Side-chain substitutions in an antibody Fv against a SUKH-1 protein

The target is a protein of the SMI1/KNR4 family (SUKH-1) from Pseudomonadota, or possibly one domain of it. The site considered here combines helices bearing aromatic and acidic side chains with neighbouring loops rich in glycine and hydrophobic residues.

Target sequence: MEYHLTEGQLNGPAEVSAVDGLSTHLGVALPDSYIEFLKKHDGGEGFIRDSYIVFWKAEEIIDFNREYEVETYAPGIFLFASDGGGEGYGFDTEDAALPIVRIPFIGVERKYAISVASDIPDLFARLADRNEWPE

Starting antibody Fv: VH: EVQLVQSGAEVKKPGSSVKVSCKASGGTFRRSLISWVRQAPGQGLEWMGGIIILIGTINYAQKFQGRVTITADESTSTAYMELSSLRSEDTAVYYCARLVDDGGKREISWGQGTLVTVSS VL: NFMLTQPHSVSESPGKTVTISCTRSSGNIRSSEVYWYQQRPGSAPTTVIYRDDKRPSGVPDRFSGSIDSSSNSASLTISGLKTEDEADYYCQSIENKNFILVFGGGTKLTVL

Backbone model:
Amino acid sequence: MEYHLTEGQLNGPAEVSAVDGLSTHLGVALPDSYIEFLKKHDGGEGFIRDSYIVFWKAEEIIDFNREYEVETYAPGIFLFASDGGGEGYGFDTEDAALPIVRIPFIGVERKYAISVASDIPDLFARLADRNEWPE
Amino acid sequence: EVQLVQSGAEVKKPGSSVKVSCKASGGTFRRSLISWVRQAPGQGLEWMGGIIILIGTINYAQKFQGRVTITADESTSTAYMELSSLRSEDTAVYYCARLVDDGGKREISWGQGTLVTVSS
Amino acid sequence: NFMLTQPHSVSESPGKTVTISCTRSSGNIRSSEVYWYQQRPGSAPTTVIYRDDKRPSGVPDRFSGSIDSSSNSASLTISGLKTEDEADYYCQSIENKNFILVFGGGTKLTVL
């Protein structure tokens, strides 16, 4: 699948060692669609229609999850992107389907996580169809 | 324990600028949301803008867009709010407020407030 | 963006119970945390409830917070009302996408 952002760009491919380090650190398999995304794009930022998104670089993800203490406050959530504002996107690794959830950076808890997409292609499709997530 | 100490009261002329500092101690500054909230005499609390330090994202209330600038200095754990083109209706107490998880508590800590008086 | 609506004032006698409402205009009250502040004249606000229903250390257990999804509202309840509870009370929530602190208009509590 080709991915496009406006008023910004997606980066070139992630280093193989960064992707491998991420999978090793998690101790759980990342979704195939996300691995394929990283092989093409080591993060980036811009708009999908009217929705801003910041995909973090593979090398930054562990630090962001550590700094927000995600393992402590929202165990099983693994953040990989932000909306350029106050919410992040992550995988819910407590569900074998590894759905993408949206969760606030202020109040990082599973009870505030909302399932928003099944995988990376679905996230792009849903952001292209909507300007804002429902409350 | 999180403490926020603001710079002292100021008297300003219309058309000038004011810059208020907010030094944080305790807790992790990098994970903080630092917000600026003002309260005019006899009025309620009004959000002016804020910064999420870790991701470097700043947002301003539309009312203040173009007149307010929020910055932070991680090396001194200090946030700043500068309001330009001051008018008499900008007379208010200006608060910084900090939200961060500290030991599983997500409390908002308030600075003591900075009175800014705008008069000729 | 959403608004939080509080009654302008409430009053009640010492020893009684008062409840201050905080109604969210759009979106779900449960989508973000609700905070309650007490403010006495000349002082900064102080937190009496955080994360919907939790009390900071030093806040008496006669202060309680709750959420009512059916009315899309939060409430602050003060039982065993004391004269020192006379203050302005603000609810606050967060518009998460833009990290806006949304304040209610405030409620003046008078203890008769």

All structures and binding outcomes described here are computer predictions, not measurements. Binder residues carry the prefix HC (heavy chain) or LC (light chain), and residues without a prefix belong to the target. Numbering is sequential along each chain. Each design is compared with the parent sequence, the best variant up to that point.

In the starting model, HC Arg30 and HC Arg31 form salt bridges with Glu67 and Glu69, respectively. HC Leu54 and HC Ile55 lie against Phe64, while HC Leu33, HC Leu99 and LC Ile94 gather around Ile106. HC Arg106 and LC Arg51 both pair with Glu109.

With HC G103A and LC F99R, predicted binding comes out far weaker than for the parent sequence. In the parent, HC Gly103 in CDR-H3 only grazes Tyr73, and LC Phe99 in CDR-L3 rests on Gly85. Glycine leaves its backbone exposed to a flat ring, so a flexible, charged arginine may be a poor replacement. The variant cannot be placed reliably on the target, however, and either substitution could be responsible.

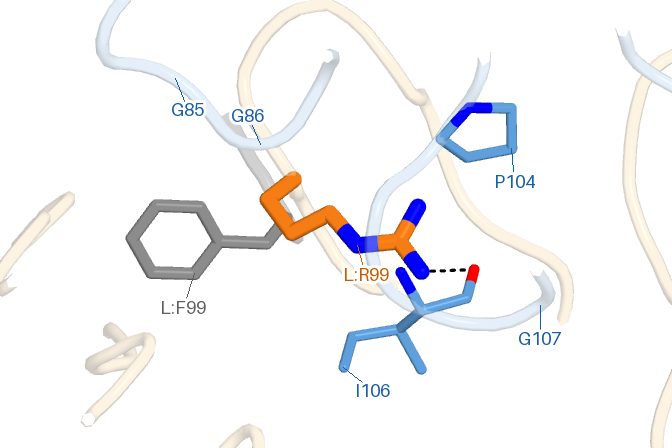
LC F99R near Gly85, Gly86 and Ile106, with the old side chain in gray, the new one in orange and target residues in blue. Each close-up shows one of several predicted models, with close polar atoms joined by dashes; only those that persist from model to model count as bonds in the text.

With HC R30H and LC D52M installed, the design is expected to be an inferior binder. HC Arg30 in CDR-H1 pairs with Glu67, whereas LC Asp52 in CDR-L2 scarcely reaches Tyr112. Histidine is shorter than arginine and mostly neutral, so loss of the salt bridge is a plausible cause, although the new geometry is uncertain.

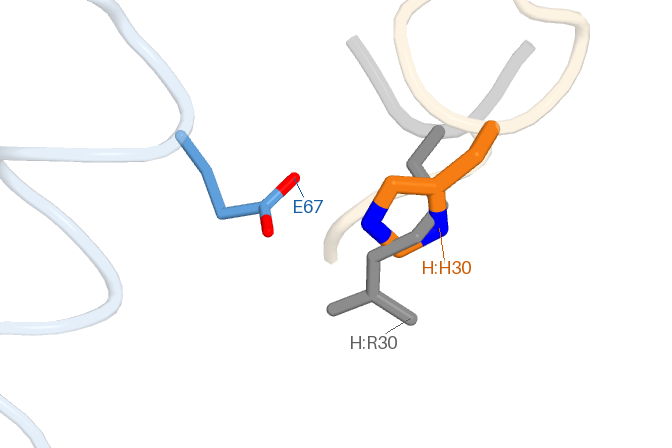
HC R30H beside Glu67, with the variant superimposed on the parent's pose.

The net prediction for LC I94F and LC K97I is poorer binding. In the parent's CDR-L3, LC Ile94 touches Ile106, and LC Lys97 makes a backbone-to-backbone hydrogen bond with Gly86. A larger ring might crowd Ile106, or a β-branched isoleucine might shift the backbone, but there is no dependable model of the complex to decide between them.

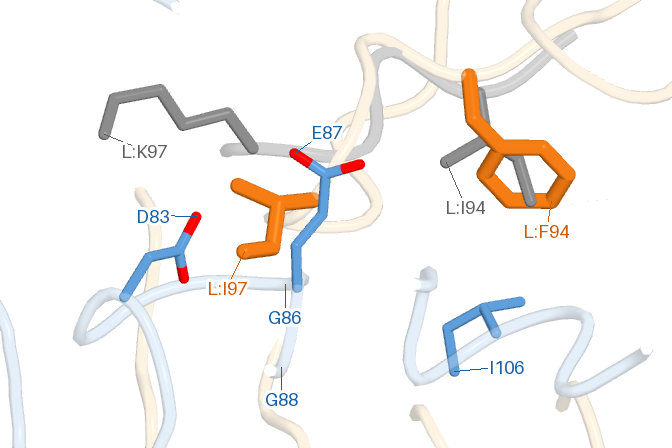
LC I94F and LC K97I near Asp83, Gly86 and Ile106, overlaid on the parent's pose.

HC I52V takes computed binding down relative to the parent sequence. HC Ile52 in CDR-H2 sits just within reach of Tyr68, Gly85 and Gly86. Valine keeps the branching but has one carbon fewer. Its contacts are unresolved, yet this single substitution suggests that even a loosely fitting side chain here needs its length.

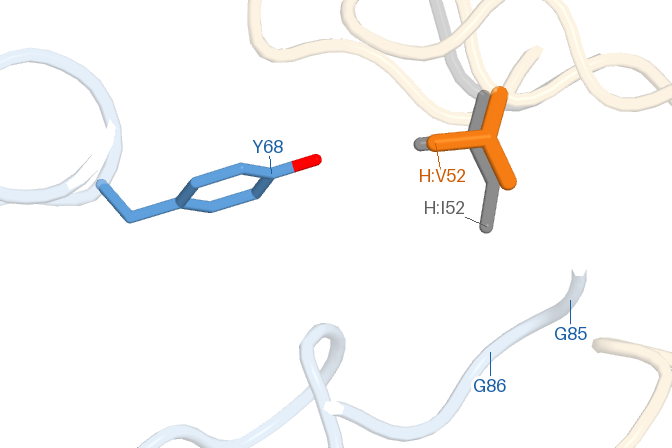
HC I52V with Tyr68, Gly85 and Gly86.

Combining HC G104D with LC K97E yields a design predicted to grip the target less firmly than the parent sequence. Both original residues hydrogen bond through their backbones, HC Gly104 to Tyr73 and LC Lys97 to Gly86. The variant has no well-defined bound position. Replacing glycine may restrict CDR-H3, and added carboxylates may be unwelcome at an already acidic site.

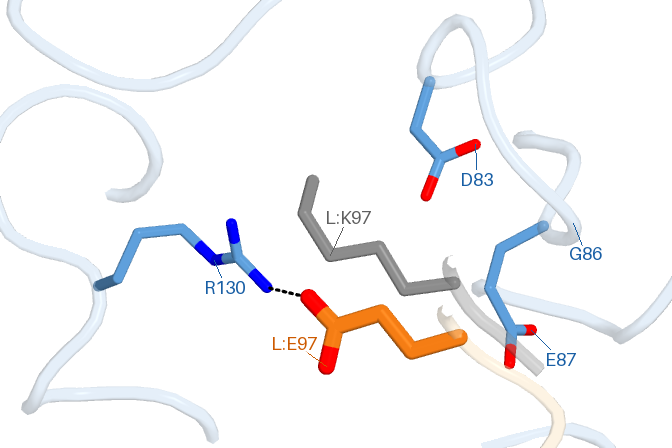
LC K97E among Asp83, Gly86, Glu87 and Arg130.

With HC R31I and LC F99H, the modelled binder holds the target less firmly. HC Arg31 lies along Glu67, hydrogen bonds to its backbone and pairs with Glu69. An isoleucine side chain can make neither polar interaction, and histidine offers Gly85 a smaller, more polar ring than LC Phe99 does. Either loss could matter, as the new arrangement is too uncertain to interpret.

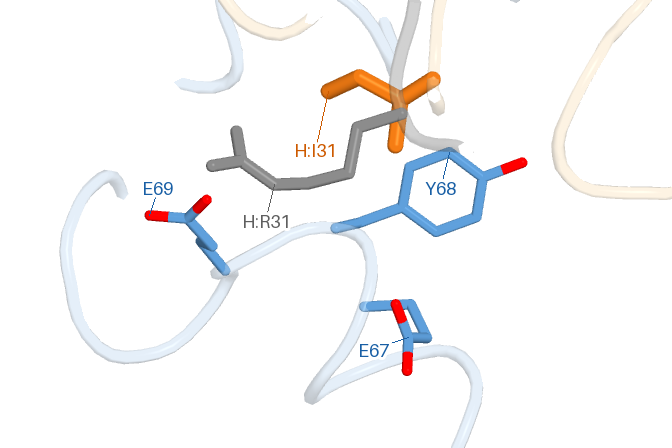
HC R31I alongside Glu67, Tyr68 and Glu69.

With HC R30W and LC K97Y, computed binding comes out much weaker than for the parent sequence. Tryptophan cannot reproduce the salt bridge to Glu67, and tyrosine puts a bulky ring on the residue whose backbone bonds to Gly86. No trustworthy pose emerges. Every replacement at these two positions has removed a positive charge, which the acidic surface may favor, but none has been tested alone.

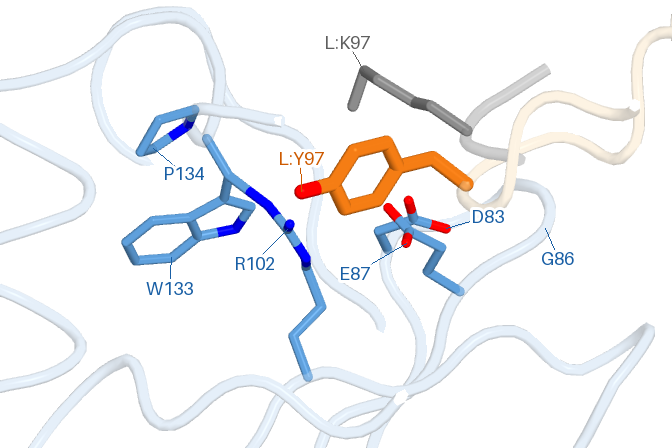
LC K97Y near Asp83, Gly86, Glu87 and Trp133, superimposed on the parent's pose.

With HC I52L and HC I55L installed, the design is predicted to be a far superior binder. HC Leu52 now packs against Ile106, where the isoleucine had only glancing contacts with other residues. HC Leu55 keeps Phe64 and Phe105 and also reaches Trp56 and Tyr68. Leucine matches isoleucine in size but branches one carbon farther from the backbone, so the gain probably reflects a better fit to this hydrophobic patch. The two substitutions share the credit, and both enter the parent sequence.

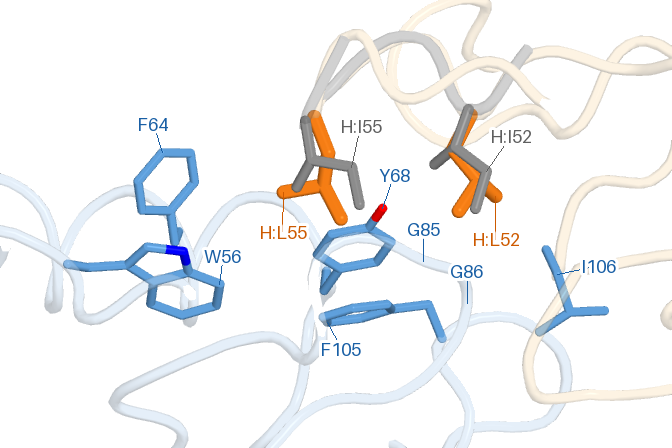
HC I52L and HC I55L with Trp56, Phe64, Tyr68, Phe105 and Ile106.

For HC L54N with LC N96V, the prediction is much poorer binding. HC Leu54 in CDR-H2 nestles against Phe64, Glu67 and Tyr68, while LC Asn96 in CDR-L3 meets Glu87 and Pro104. Putting a polar amide against the aromatic rings is a likely cost, though the variant's placement is unreliable and the valine may contribute.

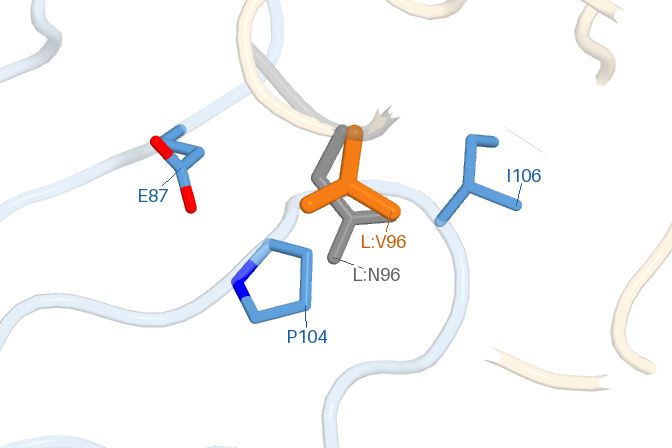
LC N96V near Glu87, Pro104 and Ile106, overlaid on the parent's pose.

HC R30N and HC D101Y send predicted binding sharply down from the parent sequence. HC Asn30 retains a hydrogen bond to Glu67 but gives up the charge pairing. In CDR-H3, HC Asp101 lies against Tyr73, whereas the new tyrosine contacts Tyr68 instead. The aromatic contact apparently does not make up for what is lost.

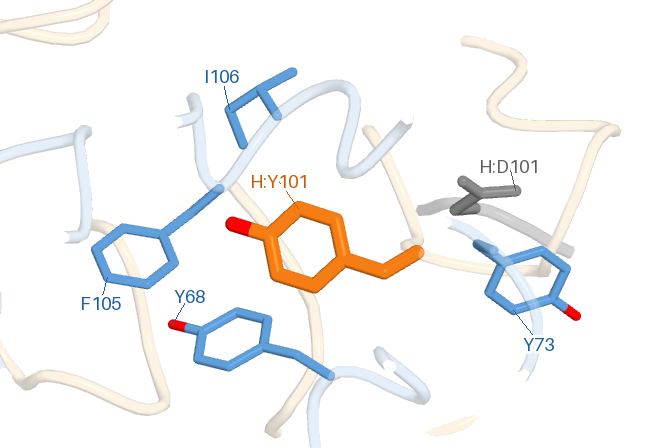
HC D101Y among Tyr68, Tyr73, Phe105 and Ile106.

LC R30E yields a design expected to grip the target more firmly than the parent sequence. This CDR-L1 position merely brushes Tyr112, whether it holds arginine or glutamate, so direct contacts do not explain the benefit of reversing its charge. The substitution is carried forward.

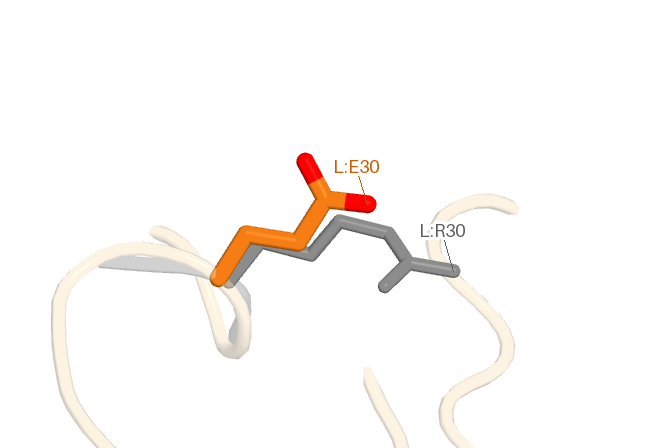
LC R30E, with no target residue close enough to be drawn.

With HC L52Y and HC L55I, the binder is predicted to hold the target far less firmly. HC Tyr52 still meets Ile106, but HC Ile55 withdraws from the aromatic cluster and only skims Tyr68 and Gly85. Nearby, HC Leu33 loses Ile106, HC Leu54 loses Phe64 and HC Thr57 loses Gly85, although LC Phe99 gains a contact with Ile106. The bulky ring and the restored β-branch together seem to unseat CDR-H2.

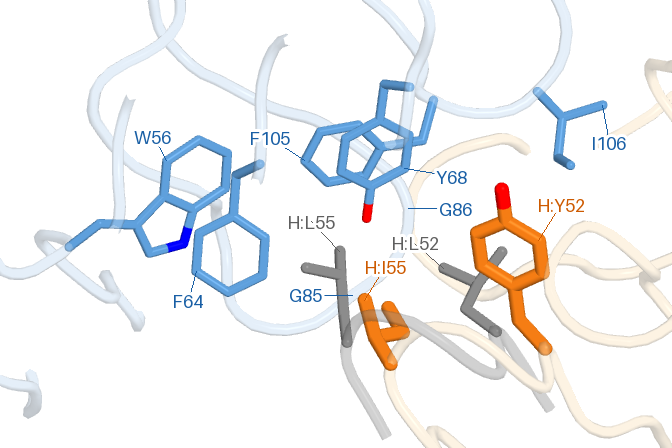
HC L52Y and HC L55I with Trp56, Phe64, Tyr68, Gly85, Phe105 and Ile106.

With HC D101N and LC N96W, modelled binding comes out stronger than for the parent sequence. HC Asn101 stays against Tyr73 and adds a hydrogen bond to the backbone of Ile106, plausibly because an amide can donate a hydrogen where a carboxylate cannot. LC Trp96 keeps Glu87 and Pro104, and its broad ring extends to Ile106, Gly107 and Tyr112.

Around them, HC Arg106 moves from Gly107 to Ile106, packing against it and bonding to its backbone. HC Arg30 settles against Glu67, and LC Ile94 loses Ile106. The effects of the two substitutions cannot be separated, and both join the parent sequence.

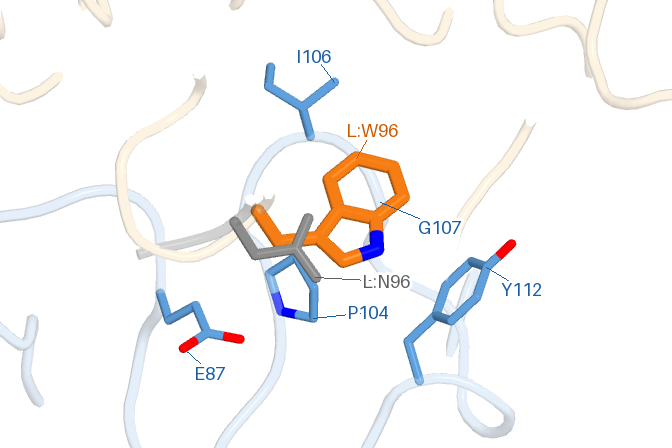
LC N96W with Glu87, Pro104, Ile106, Gly107 and Tyr112.

The net prediction for LC S31A and LC R51A is essentially unchanged binding. LC residue 31 in CDR-L1 remains at the fringe of Tyr112. In CDR-L2, LC Arg51 pairs with Glu109 but also lies near the positive Lys111, and alanine makes no lasting contact. Removing an attraction and a repulsion together may roughly cancel out. The parent sequence is retained.

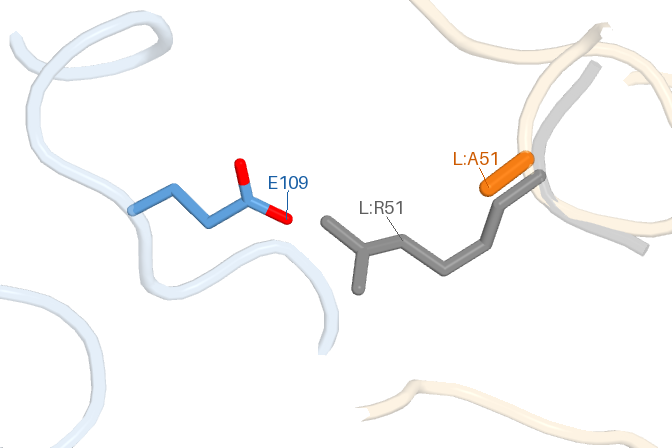
LC R51A beside Glu109.

HC L55I and HC N101F put computed binding far below that of the parent sequence. HC Ile55 keeps Phe64, Tyr68 and Phe105 but no longer reaches Trp56. HC Phe101 leans on Tyr68 and Ile106, giving up Tyr73 and the backbone hydrogen bond. In CDR-H1, HC Arg30 loses a salt bridge with Asp63 and its packing against Glu67, and HC Arg31 loses Glu69. Both substitutions may contribute, since each resembles a change in an earlier unfavorable design.

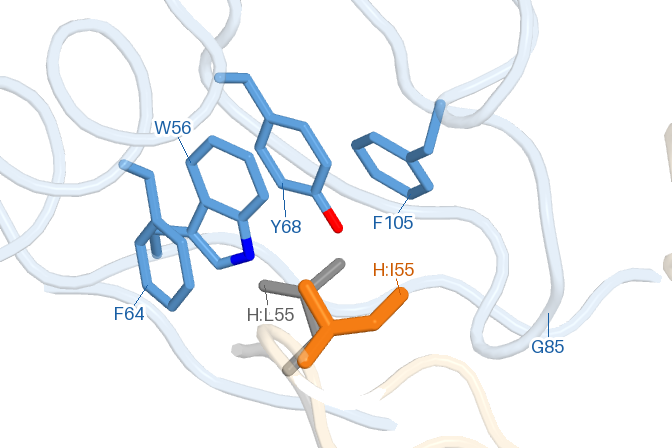
HC L55I among Trp56, Phe64, Tyr68, Gly85 and Phe105.

The highest-ranked variant of the series carries HC I52L, HC I55L, HC D101N, LC R30E and LC N96W. Its interface is modelled with confidence, and it is predicted to bind far better than the starting Fv.

Final sequence: VH: EVQLVQSGAEVKKPGSSVKVSCKASGGTFRRSLISWVRQAPGQGLEWMGGILILLGTINYAQKFQGRVTITADESTSTAYMELSSLRSEDTAVYYCARLVNDGGKREISWGQGTLVTVSS VL: NFMLTQPHSVSESPGKTVTISCTRSSGNIESSEVYWYQQRPGSAPTTVIYRDDKRPSGVPDRFSGSIDSSSNSASLTISGLKTEDEADYYCQSIEWKNFILVFGGGTKLTVL

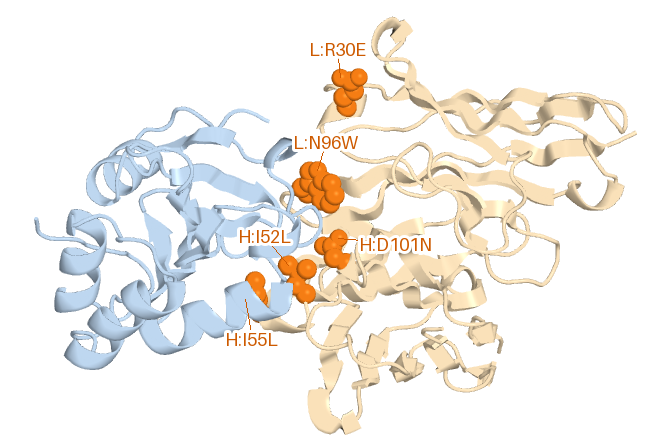
The whole final complex, with the target in pale blue, the binder in pale orange and side chains that differ from the start as orange spheres.

Against this target, the predictions favor a closely fitted hydrophobic centre. Leucines at HC 54 and HC 55 together cover Trp56, Phe64, Tyr68 and Phe105, while leucines at HC 33, HC 52 and HC 99 surround Ile106. A small amide at HC 101, paired with tryptophan at LC 96, adds hydrogen bonding and broad packing along the Ile106 loop. At the rim, the favored designs keep HC Arg30, HC Arg31, HC Arg106 and LC Lys97 facing acidic residues, LC Phe99 over Gly85 and Gly86, and glycines at HC 103 and HC 104. Glutamate is preferred to arginine at LC 30 for no evident structural reason, and LC Arg51 appears dispensable.

The predictions argue against valine at HC 52. Less certainly, because the evidence comes from paired substitutions, they also argue against tyrosine at HC 52, a polar residue at HC 54, β-branching at HC 55, aromatic rings at HC 101, polar replacements for LC Phe99, and removal of positive charge from CDR-H1 or LC 97.